The nanobody in this study covered a mostly helical surface near the N-terminus of a MurR/RpiR family transcriptional regulator from Caldifermentibacillus hisashii. Acidic and amide side chains lined this surface, with a few hydrophobic ones among them. Every structure and binding outcome described here was predicted by computer, and none was measured.

Target sequence: MQFQERIQKYEYKLNDTDDQIIEYIINHKQEITNISIQTLASRLYTVPNTIVRLSKKLGYDGFSHLKNSLKDELVNREIPVENSTYSIIKKHLN

Starting nanobody: EVQLVESGGGVVQPGGSLRLSCVASRINFSSYMFAWYRQTPGNQRDWLATIFRRRSAKYADSVKGRFTVSRDNAKNTVYLQMNSLRPEDTALYYCRDNLNEYWGQGTLVTVSS

Co-folded model of the target and the binder:
Amino acid sequence: MQFQERIQKYEYKLNDTDDQIIEYIINHKQEITNISIQTLASRLYTVPNTIVRLSKKLGYDGFSHLKNSLKDELVNREIPVENSTYSIIKKHLN
Amino acid sequence: EVQLVESGGGVVQPGGSLRLSCVASRINFSSYMFAWYRQTPGNQRDWLATIFRRRSAKYADSVKGRFTVSRDNAKNTVYLQMNSLRPEDTALYYCRDNLNEYWGQGTLVTVSS
């Protein structure tokens, strides 16, 4: 099950904090697969347990399962790369 | 597939106001987050605002206090209310579905005296 399908399937469990983490993940998919849960939590001004709970709400066993699943989605995806995704990430983080 | 159609652009004097609309079709609209961007010639698209599913919003510093993003789930529409417009706000404005990475076609805003 792809990340986006999980968000729609399990949306009834998601709160505002979950939505902010999801937005970050969507806009930083490539980077997410290469960073630790501690680094992600720091970037989101939260704690690792919040990210673990989101991962489980989406039906993953934890953040490592989420990362590996995203990595597989990116490998299997044809790449229509747009500059807009990268510039969104830069602007959103600043 | 999701379609996003921006409208409401036009020519306005400095200090004026415009409300942009973004109509989304063929979706469970309430499940989606949306964002507004703008682009000037030769530049990247700049993020302006995000409206989350539960109606909270984030804004870029350049538009905080002047622009307001909102949503009407019954009309499948996202709005960008732009007040106190300045010549530097002249740009092509885009709506985006953050979950599916689709872009609308854009609507042109020109702020000139």

Residues are numbered sequentially along each chain, with no antibody numbering scheme. In the starting model, the binder's CDR1 hydrogen-bonded to the target's Q8 and E11, CDR2 lay over its D19, Q20 and E23, and CDR3 reached its I7, I26 and R77. Each round changed the parent, meaning the best design up to that point.

## Round 1: F52W

Of the two, the parent and the F52W variant, the parent was the better predicted binder. In CDR2, F52 had rested against the target's D19, Q20 and E23. With tryptophan there, the complex could not be modelled reliably. The larger double ring may have been hard to fit against this helix.

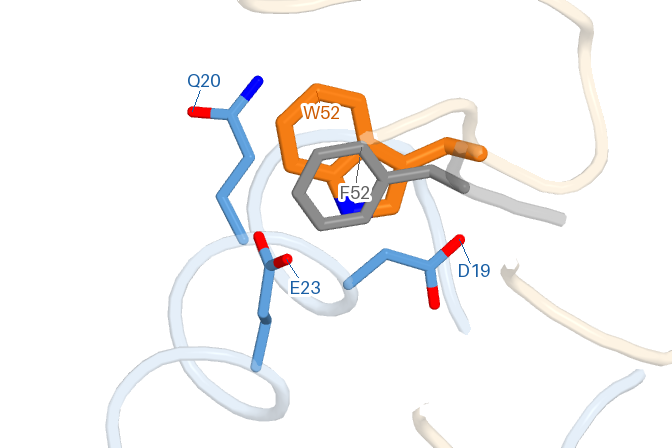
F52W beside the target's D19, Q20 and E23, with the old side chain gray, the new one orange and target residues blue. Dashes in these pictures mark polar contacts in a single prediction; the discussion ignores those that don't recur across predictions.

## Round 2: R53L and N100S

The verdict on R53L with N100S was reduced predicted binding. R53 in CDR2 had formed salt bridges with the target's E11 and D19 and leaned on its L14, while N100 in CDR3 only grazed the target's Q4. The variant had no dependable placement. Leucine cannot pair with carboxylates, which made R53L the likelier cause, although the changes were not separated.

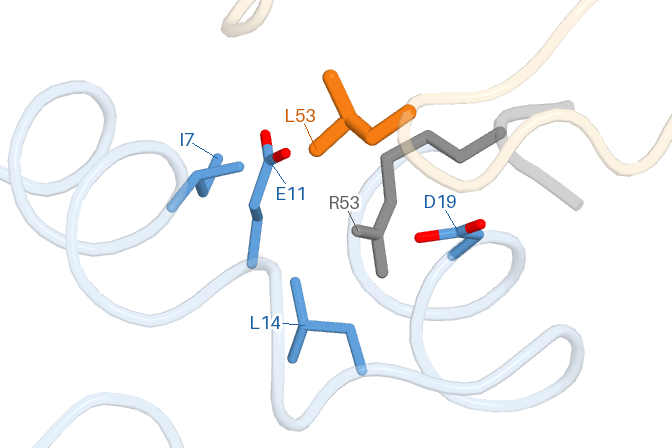
R53L with the target's I7, E11, L14 and D19.

## Round 3: R53N and N100G

The variant carrying R53N and N100G was expected to bind more weakly than the parent, and its position on the target was uncertain. Asparagine can donate hydrogen bonds, but it is neutral and probably too short to span the target's E11 and D19 as arginine had. Glycine may also have loosened CDR3.

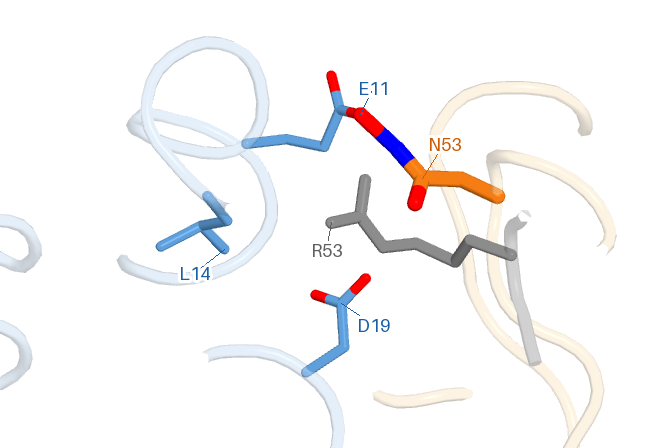
R53N with the target's E11, L14 and D19.

## Round 4: S31Y and K58E

Between the parent and the variant with S31Y and K58E, the prediction favored the parent. S31 in CDR1 had hydrogen-bonded to the target's E11, and K58 in CDR2 had formed a salt bridge with its E23. No trustworthy complex emerged. Crowding by tyrosine or repulsion between glutamates could each have been responsible.

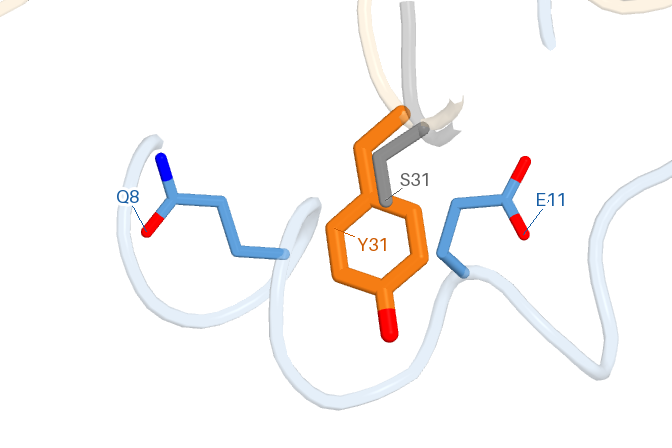
S31Y near the target's Q8 and E11.

## Round 5: T50G and K58Y

For T50G with K58Y, the computed verdict was weaker binding. Both CDR2 residues had engaged the target's E23, T50 through packing and a hydrogen bond and K58 through charge. The changes removed the threonine hydroxyl and the positive charge together, which may explain why the variant found no clear binding position.

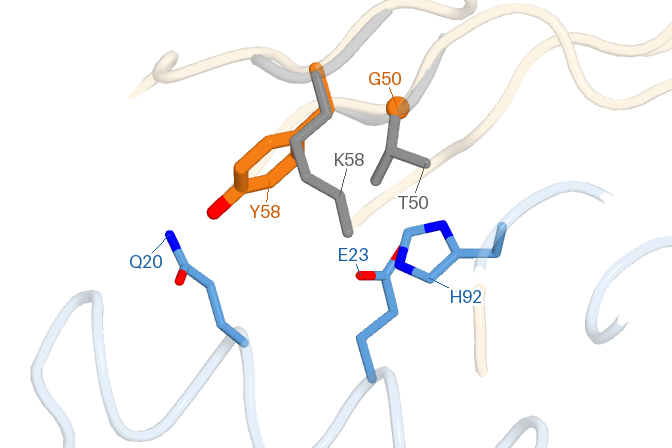
K58Y and T50G, laid onto the parent's pose, with the target's Q20, E23 and H92.

## Round 6: K58L

The K58L variant was predicted to bind less well than the parent. Leucine could not replace the salt bridge to the target's E23, and the docking again became unreliable. Because this change came alone, it suggested that the starting arrangement relied on the lysine.

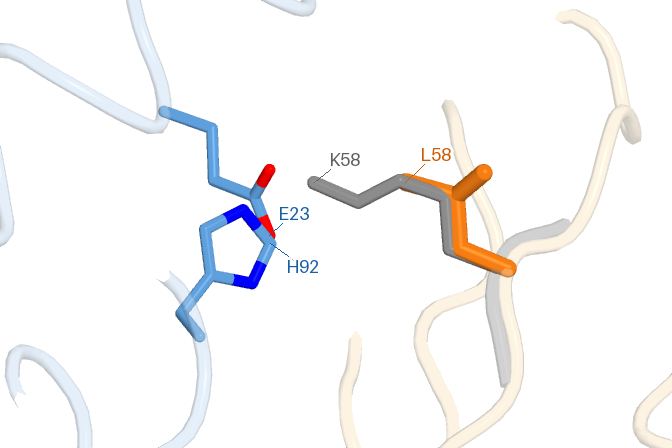
K58L, laid onto the parent's pose, with the target's E23 and H92.

## Round 7: F52D

Of the parent and the F52D variant, the stronger modelled binder was the parent. The variant could not be placed with any certainty. Aspartate gave up the ring that had covered the target's D19, Q20 and E23, and it probably added repulsion from the acids there.

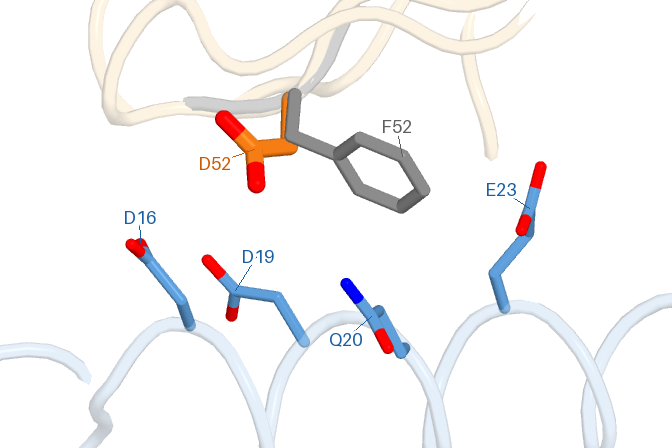
F52D, laid onto the parent's pose, with the target's D16, D19, Q20 and E23.

## Round 8: R53K and N100L

The predicted result of R53K with N100L was reduced binding, with no well-defined complex. Lysine kept the charge but lacked arginine's broad guanidinium group, which can engage the target's E11 and D19 together. Charge alone may therefore have been insufficient. However, every replacement of the binder's R53 had come with a change at N100, so its role remained an inference.

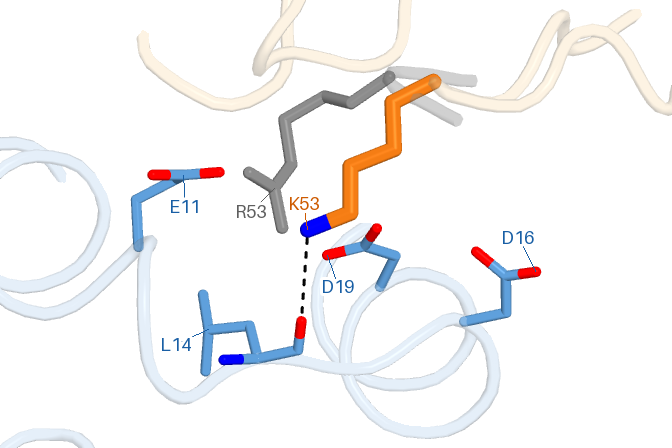
R53K with the target's E11, L14, D16 and D19.

## Round 9: F52Y

The F52Y variant was expected to bind far more strongly than the parent, and it became the new parent. Tyrosine kept the ring's contacts with the target's D19, Q20 and E23, added a hydrogen bond to E23 and also touched D16. The nanobody shifted, letting the backbone of its R54 and both the backbone and side chain of its S56 hydrogen-bond to the target's D16.

The move cost the salt bridges from the binder's K58 and E101 to the target's E23 and R77, respectively, along with the binder's L99 contact with target I26. One added hydroxyl had apparently favored a seating in which these were dispensable.

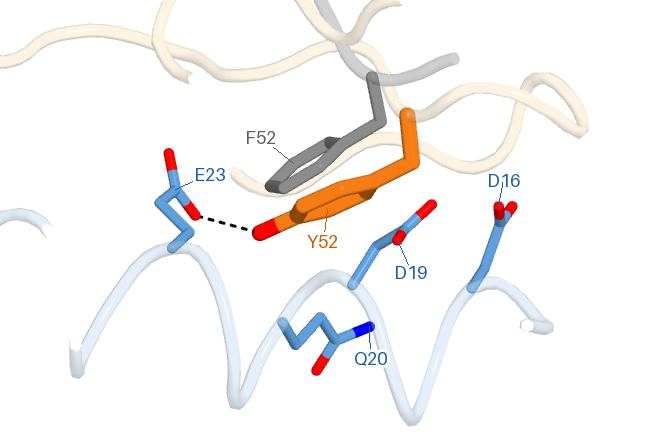
F52Y with the target's D16, D19, Q20 and E23.

## Round 10: S31G and L99I

Of the two, the parent and the variant with S31G and L99I, the variant was the better predicted binder, and both changes were kept. In CDR1, glycine gave up the hydrogen bond to the target's E11 and only brushed its Q8. In CDR3, isoleucine preserved leucine's hydrophobic contact with the target's I7, without the backbone hydrogen bond to its Q4. The contacts did not explain the gain.

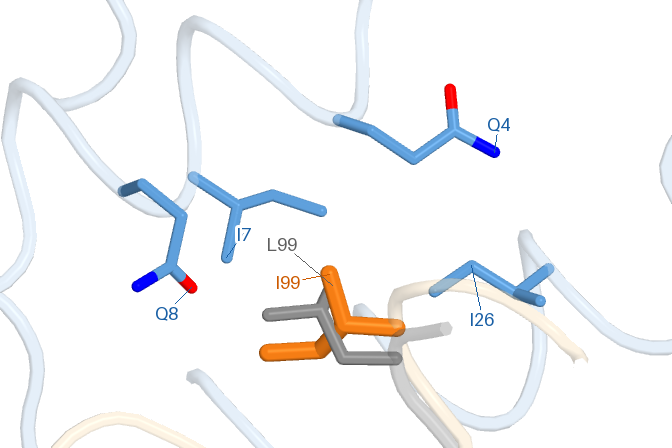
L99I with the target's Q4, I7, Q8 and I26.

## Round 11: S56H and E101Q

The verdict on S56H with E101Q was sharply reduced predicted binding. S56 had been hydrogen-bonded to the target's D16, whereas histidine made only slight contact with D16 and Q20. The binder's Y52 contact and R54 backbone bond with that aspartate also disappeared, as did its Y32 contact with target Q8.

In CDR3, Q101 stayed against the target's I26 and bonded to its backbone, but lost glutamate's links to the target's Q4 and K29. Either change could have contributed, although the spreading losses around the target's D16 suggested that histidine fitted poorly.

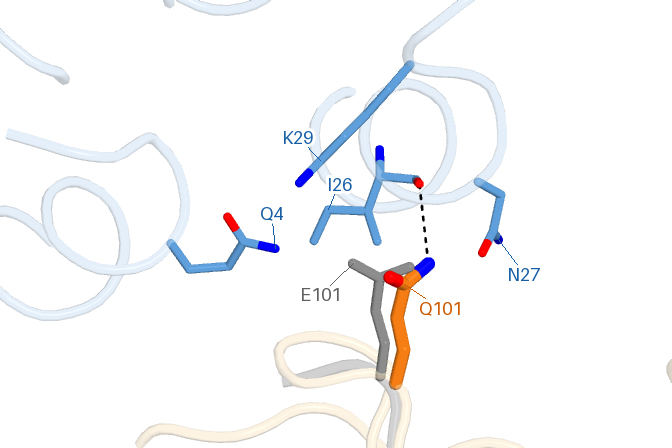
E101Q with the target's Q4, I26, N27 and K29.

## Round 12: M33Y and S56N

The variant with M33Y and S56N was expected to bind much more weakly than the parent. M33 in CDR1 had lain against the target's D19, I22 and E23. Tyrosine hydrogen-bonded to D19 and kept I22 but lost E23, while the binder's N56 hardly reached the target's D16.

The nanobody moved. Its R53 bonded to the backbone of target L14 and its R54 gained a salt bridge to target D16, but the close hold of Y52 and the CDR2 backbone on that aspartate was gone. The new bonds seemed a poor substitute, whichever change caused the shift.

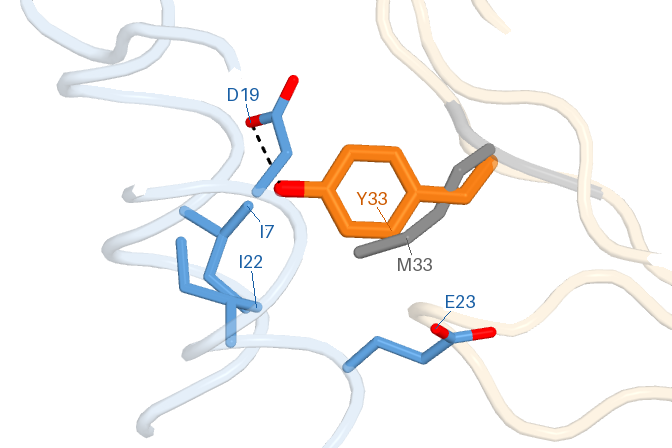
M33Y, with the parent laid onto the new pose, beside the target's I7, D19, I22 and E23.

## Round 13: I99A

Between the parent and the I99A variant, the parent was by far the better predicted binder. Isoleucine had rested on the target's I7, while alanine touched its Q4 instead. The nanobody shifted and gained polar contacts, including the old salt bridge from its K58 to target E23, but its Y52, R54 and S56 lost contacts with target D16. A sizeable hydrophobic side chain in CDR3 thus appeared to keep CDR2 seated as well.

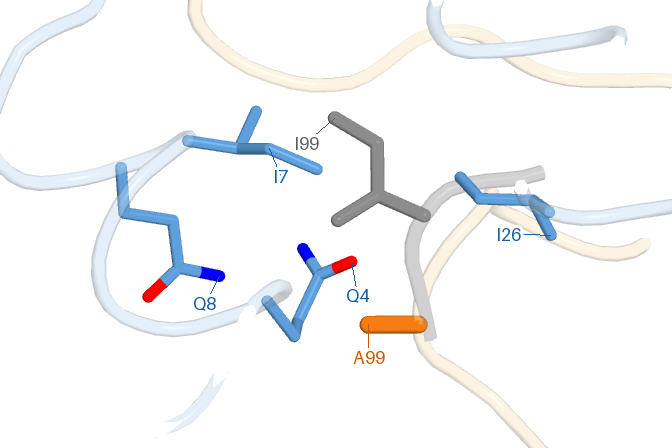
I99A with the target's Q4, I7, Q8 and I26.

## Round 14: Y52E and S56Y

For Y52E with S56Y, the computed verdict was a large loss of binding, and no credible complex was found. Glutamate replaced the ring with a negative charge facing the target's D19 and E23. Tyrosine brought bulk to the spot where serine had bonded closely to the target's D16. Either could plausibly have unseated CDR2.

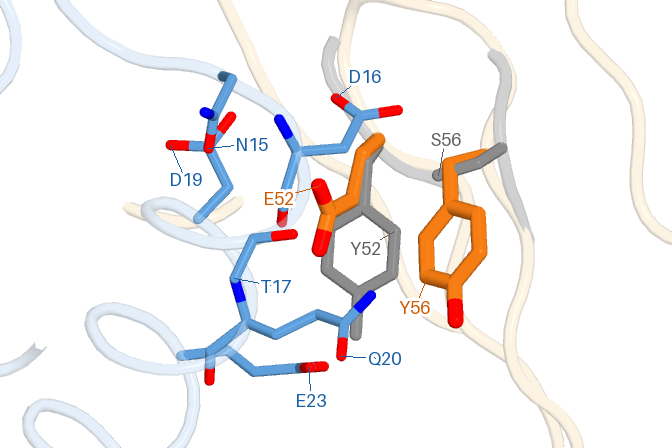
Y52E and S56Y, laid onto the parent's pose, with target residues including D16, D19, Q20 and E23.

## Round 15: Y52M

The Y52M variant was predicted to bind far less well than the parent, and its docking was unresolved. Methionine offered neither a flat ring nor a hydroxyl for the target's E23. Taken with the other replacements, this suggested that the position needed a single aromatic ring, preferably one able to donate a hydrogen bond.

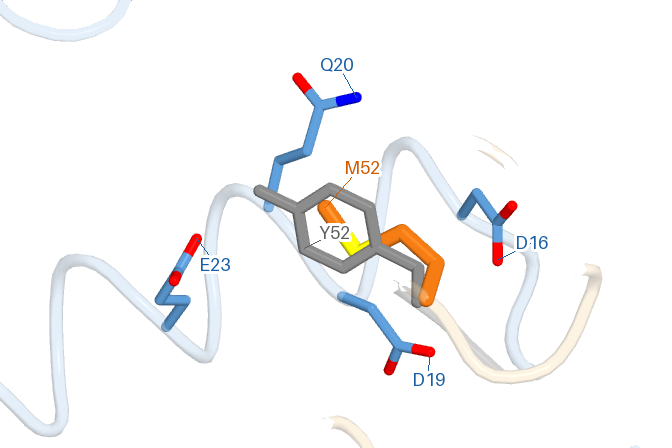
Y52M, laid onto the parent's pose, with the target's D16, D19, Q20 and E23.

## Round 16: N98E

Of the parent and the N98E variant, the better modelled binder was the variant, which was carried forward. N98 in CDR3 had hydrogen-bonded to the target's E23. Glutamate lay against that residue and reached the target's N27 with a hydrogen bond. The extra reach may have helped, but it also brought like charges close together, so the contacts only partly explained the result.

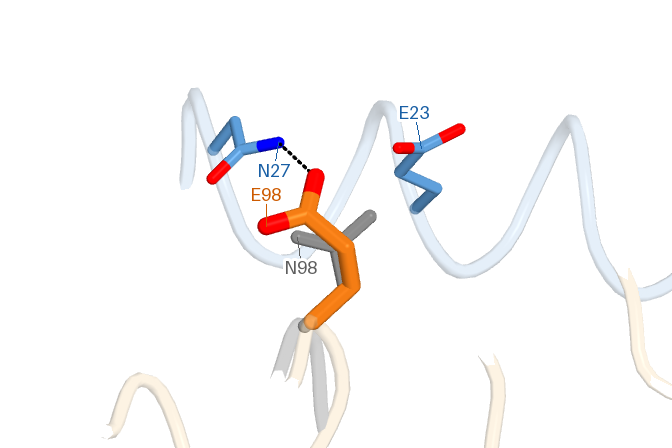
N98E with the target's E23 and N27.

## Round 17: E101Q

The verdict on E101Q was essentially unchanged predicted binding, and the parent was retained. Glutamine again stayed against the target's I26 and gave up the bonds to its Q4 and K29. It gained a hydrogen bond to target N27 as the binder's E98 lost one. The salt bridge therefore seemed optional, which pointed to S56H as the main problem in round 11, although the parent had changed since then.

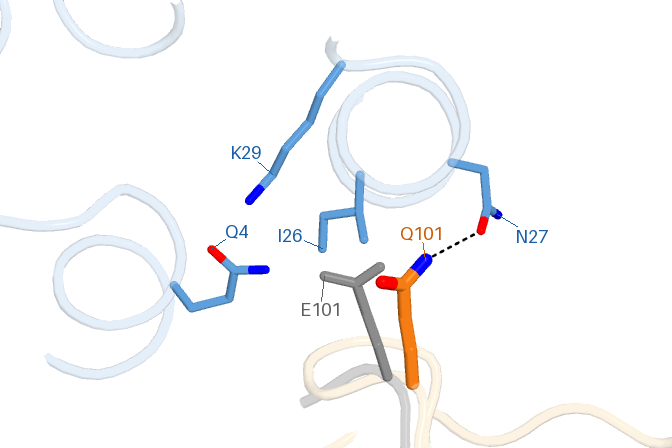
E101Q with the target's Q4, I26, N27 and K29.

## Round 18: G31S and N100Y

The variant with G31S and N100Y was expected to bind more strongly than the parent, and both changes were kept. Serine restored the CDR1 hydrogen bond to the target's E11, replacing a glycine backbone bond to its Q8. In CDR3, tyrosine settled against the target's Q4, where asparagine had made no lasting contact. The binder's R53 gained a bond to the backbone of target I7, and its E101 lost the one to target Q4. Both new side chains made plausible contributions, so neither could take sole credit.

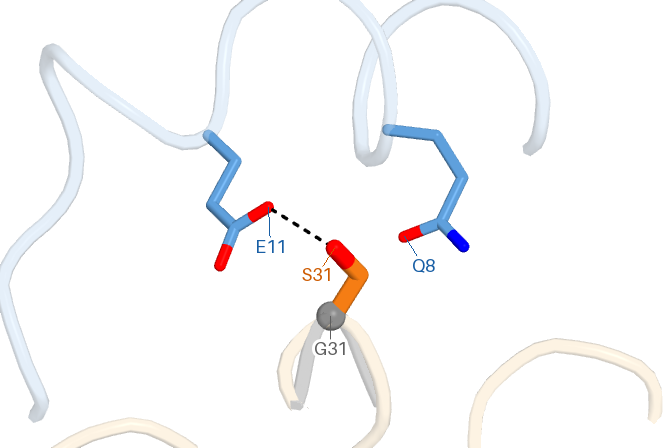
G31S, with the parent laid onto the new pose, beside the target's Q8 and E11.

## What the predictions favored

The best design came from round 18 and differed from the start by F52Y, N98E, L99I and N100Y. It had a confidently modelled interface and was predicted to bind far better than the starting nanobody.

Final nanobody: EVQLVESGGGVVQPGGSLRLSCVASRINFSSYMFAWYRQTPGNQRDWLATIYRRRSAKYADSVKGRFTVSRDNAKNTVYLQMNSLRPEDTALYYCRDEIYEYWGQGTLVTVSS

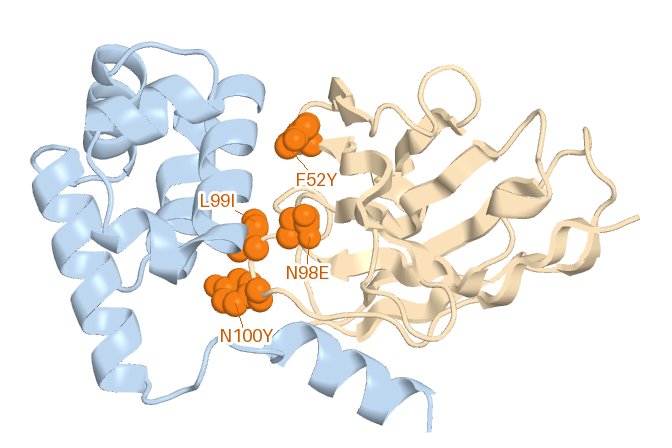
The final complex, with the target pale blue, the binder pale orange and the side chains that differ from the start as orange spheres.

On the target's acidic stretch from D16 to E23, the predictions favored a close fit and hydrogen-bond donors. The binder's Y52 had the clearest support, laying its ring across these residues and bonding to E23. A small serine at binder position 56 and the adjoining backbone held the target's D16. R53 paired with the target's D19, while T50 and M33 met its E23, though all three were tested only in paired changes.

In CDR3, the predictions favored a substantial aliphatic residue at position 99 against the target's I7 and glutamate at 98. Tyrosine at 100, against the target's Q4, was favored in combination with serine at 31. Position 101 accepted either glutamate or glutamine. The framework's R45, W103 and Q105 touched the target's helix from T85 to H92, but were never varied.

The changes to avoid were tryptophan, methionine or an acid at binder position 52, alanine at 99, and probably larger side chains at 56 or the loss of arginine at 53. K58 seemed to matter in the starting arrangement, but the better predicted designs did without its salt bridge. Overall, keeping CDR2 seated on the target's D16 appeared to be worth more than adding charge pairs.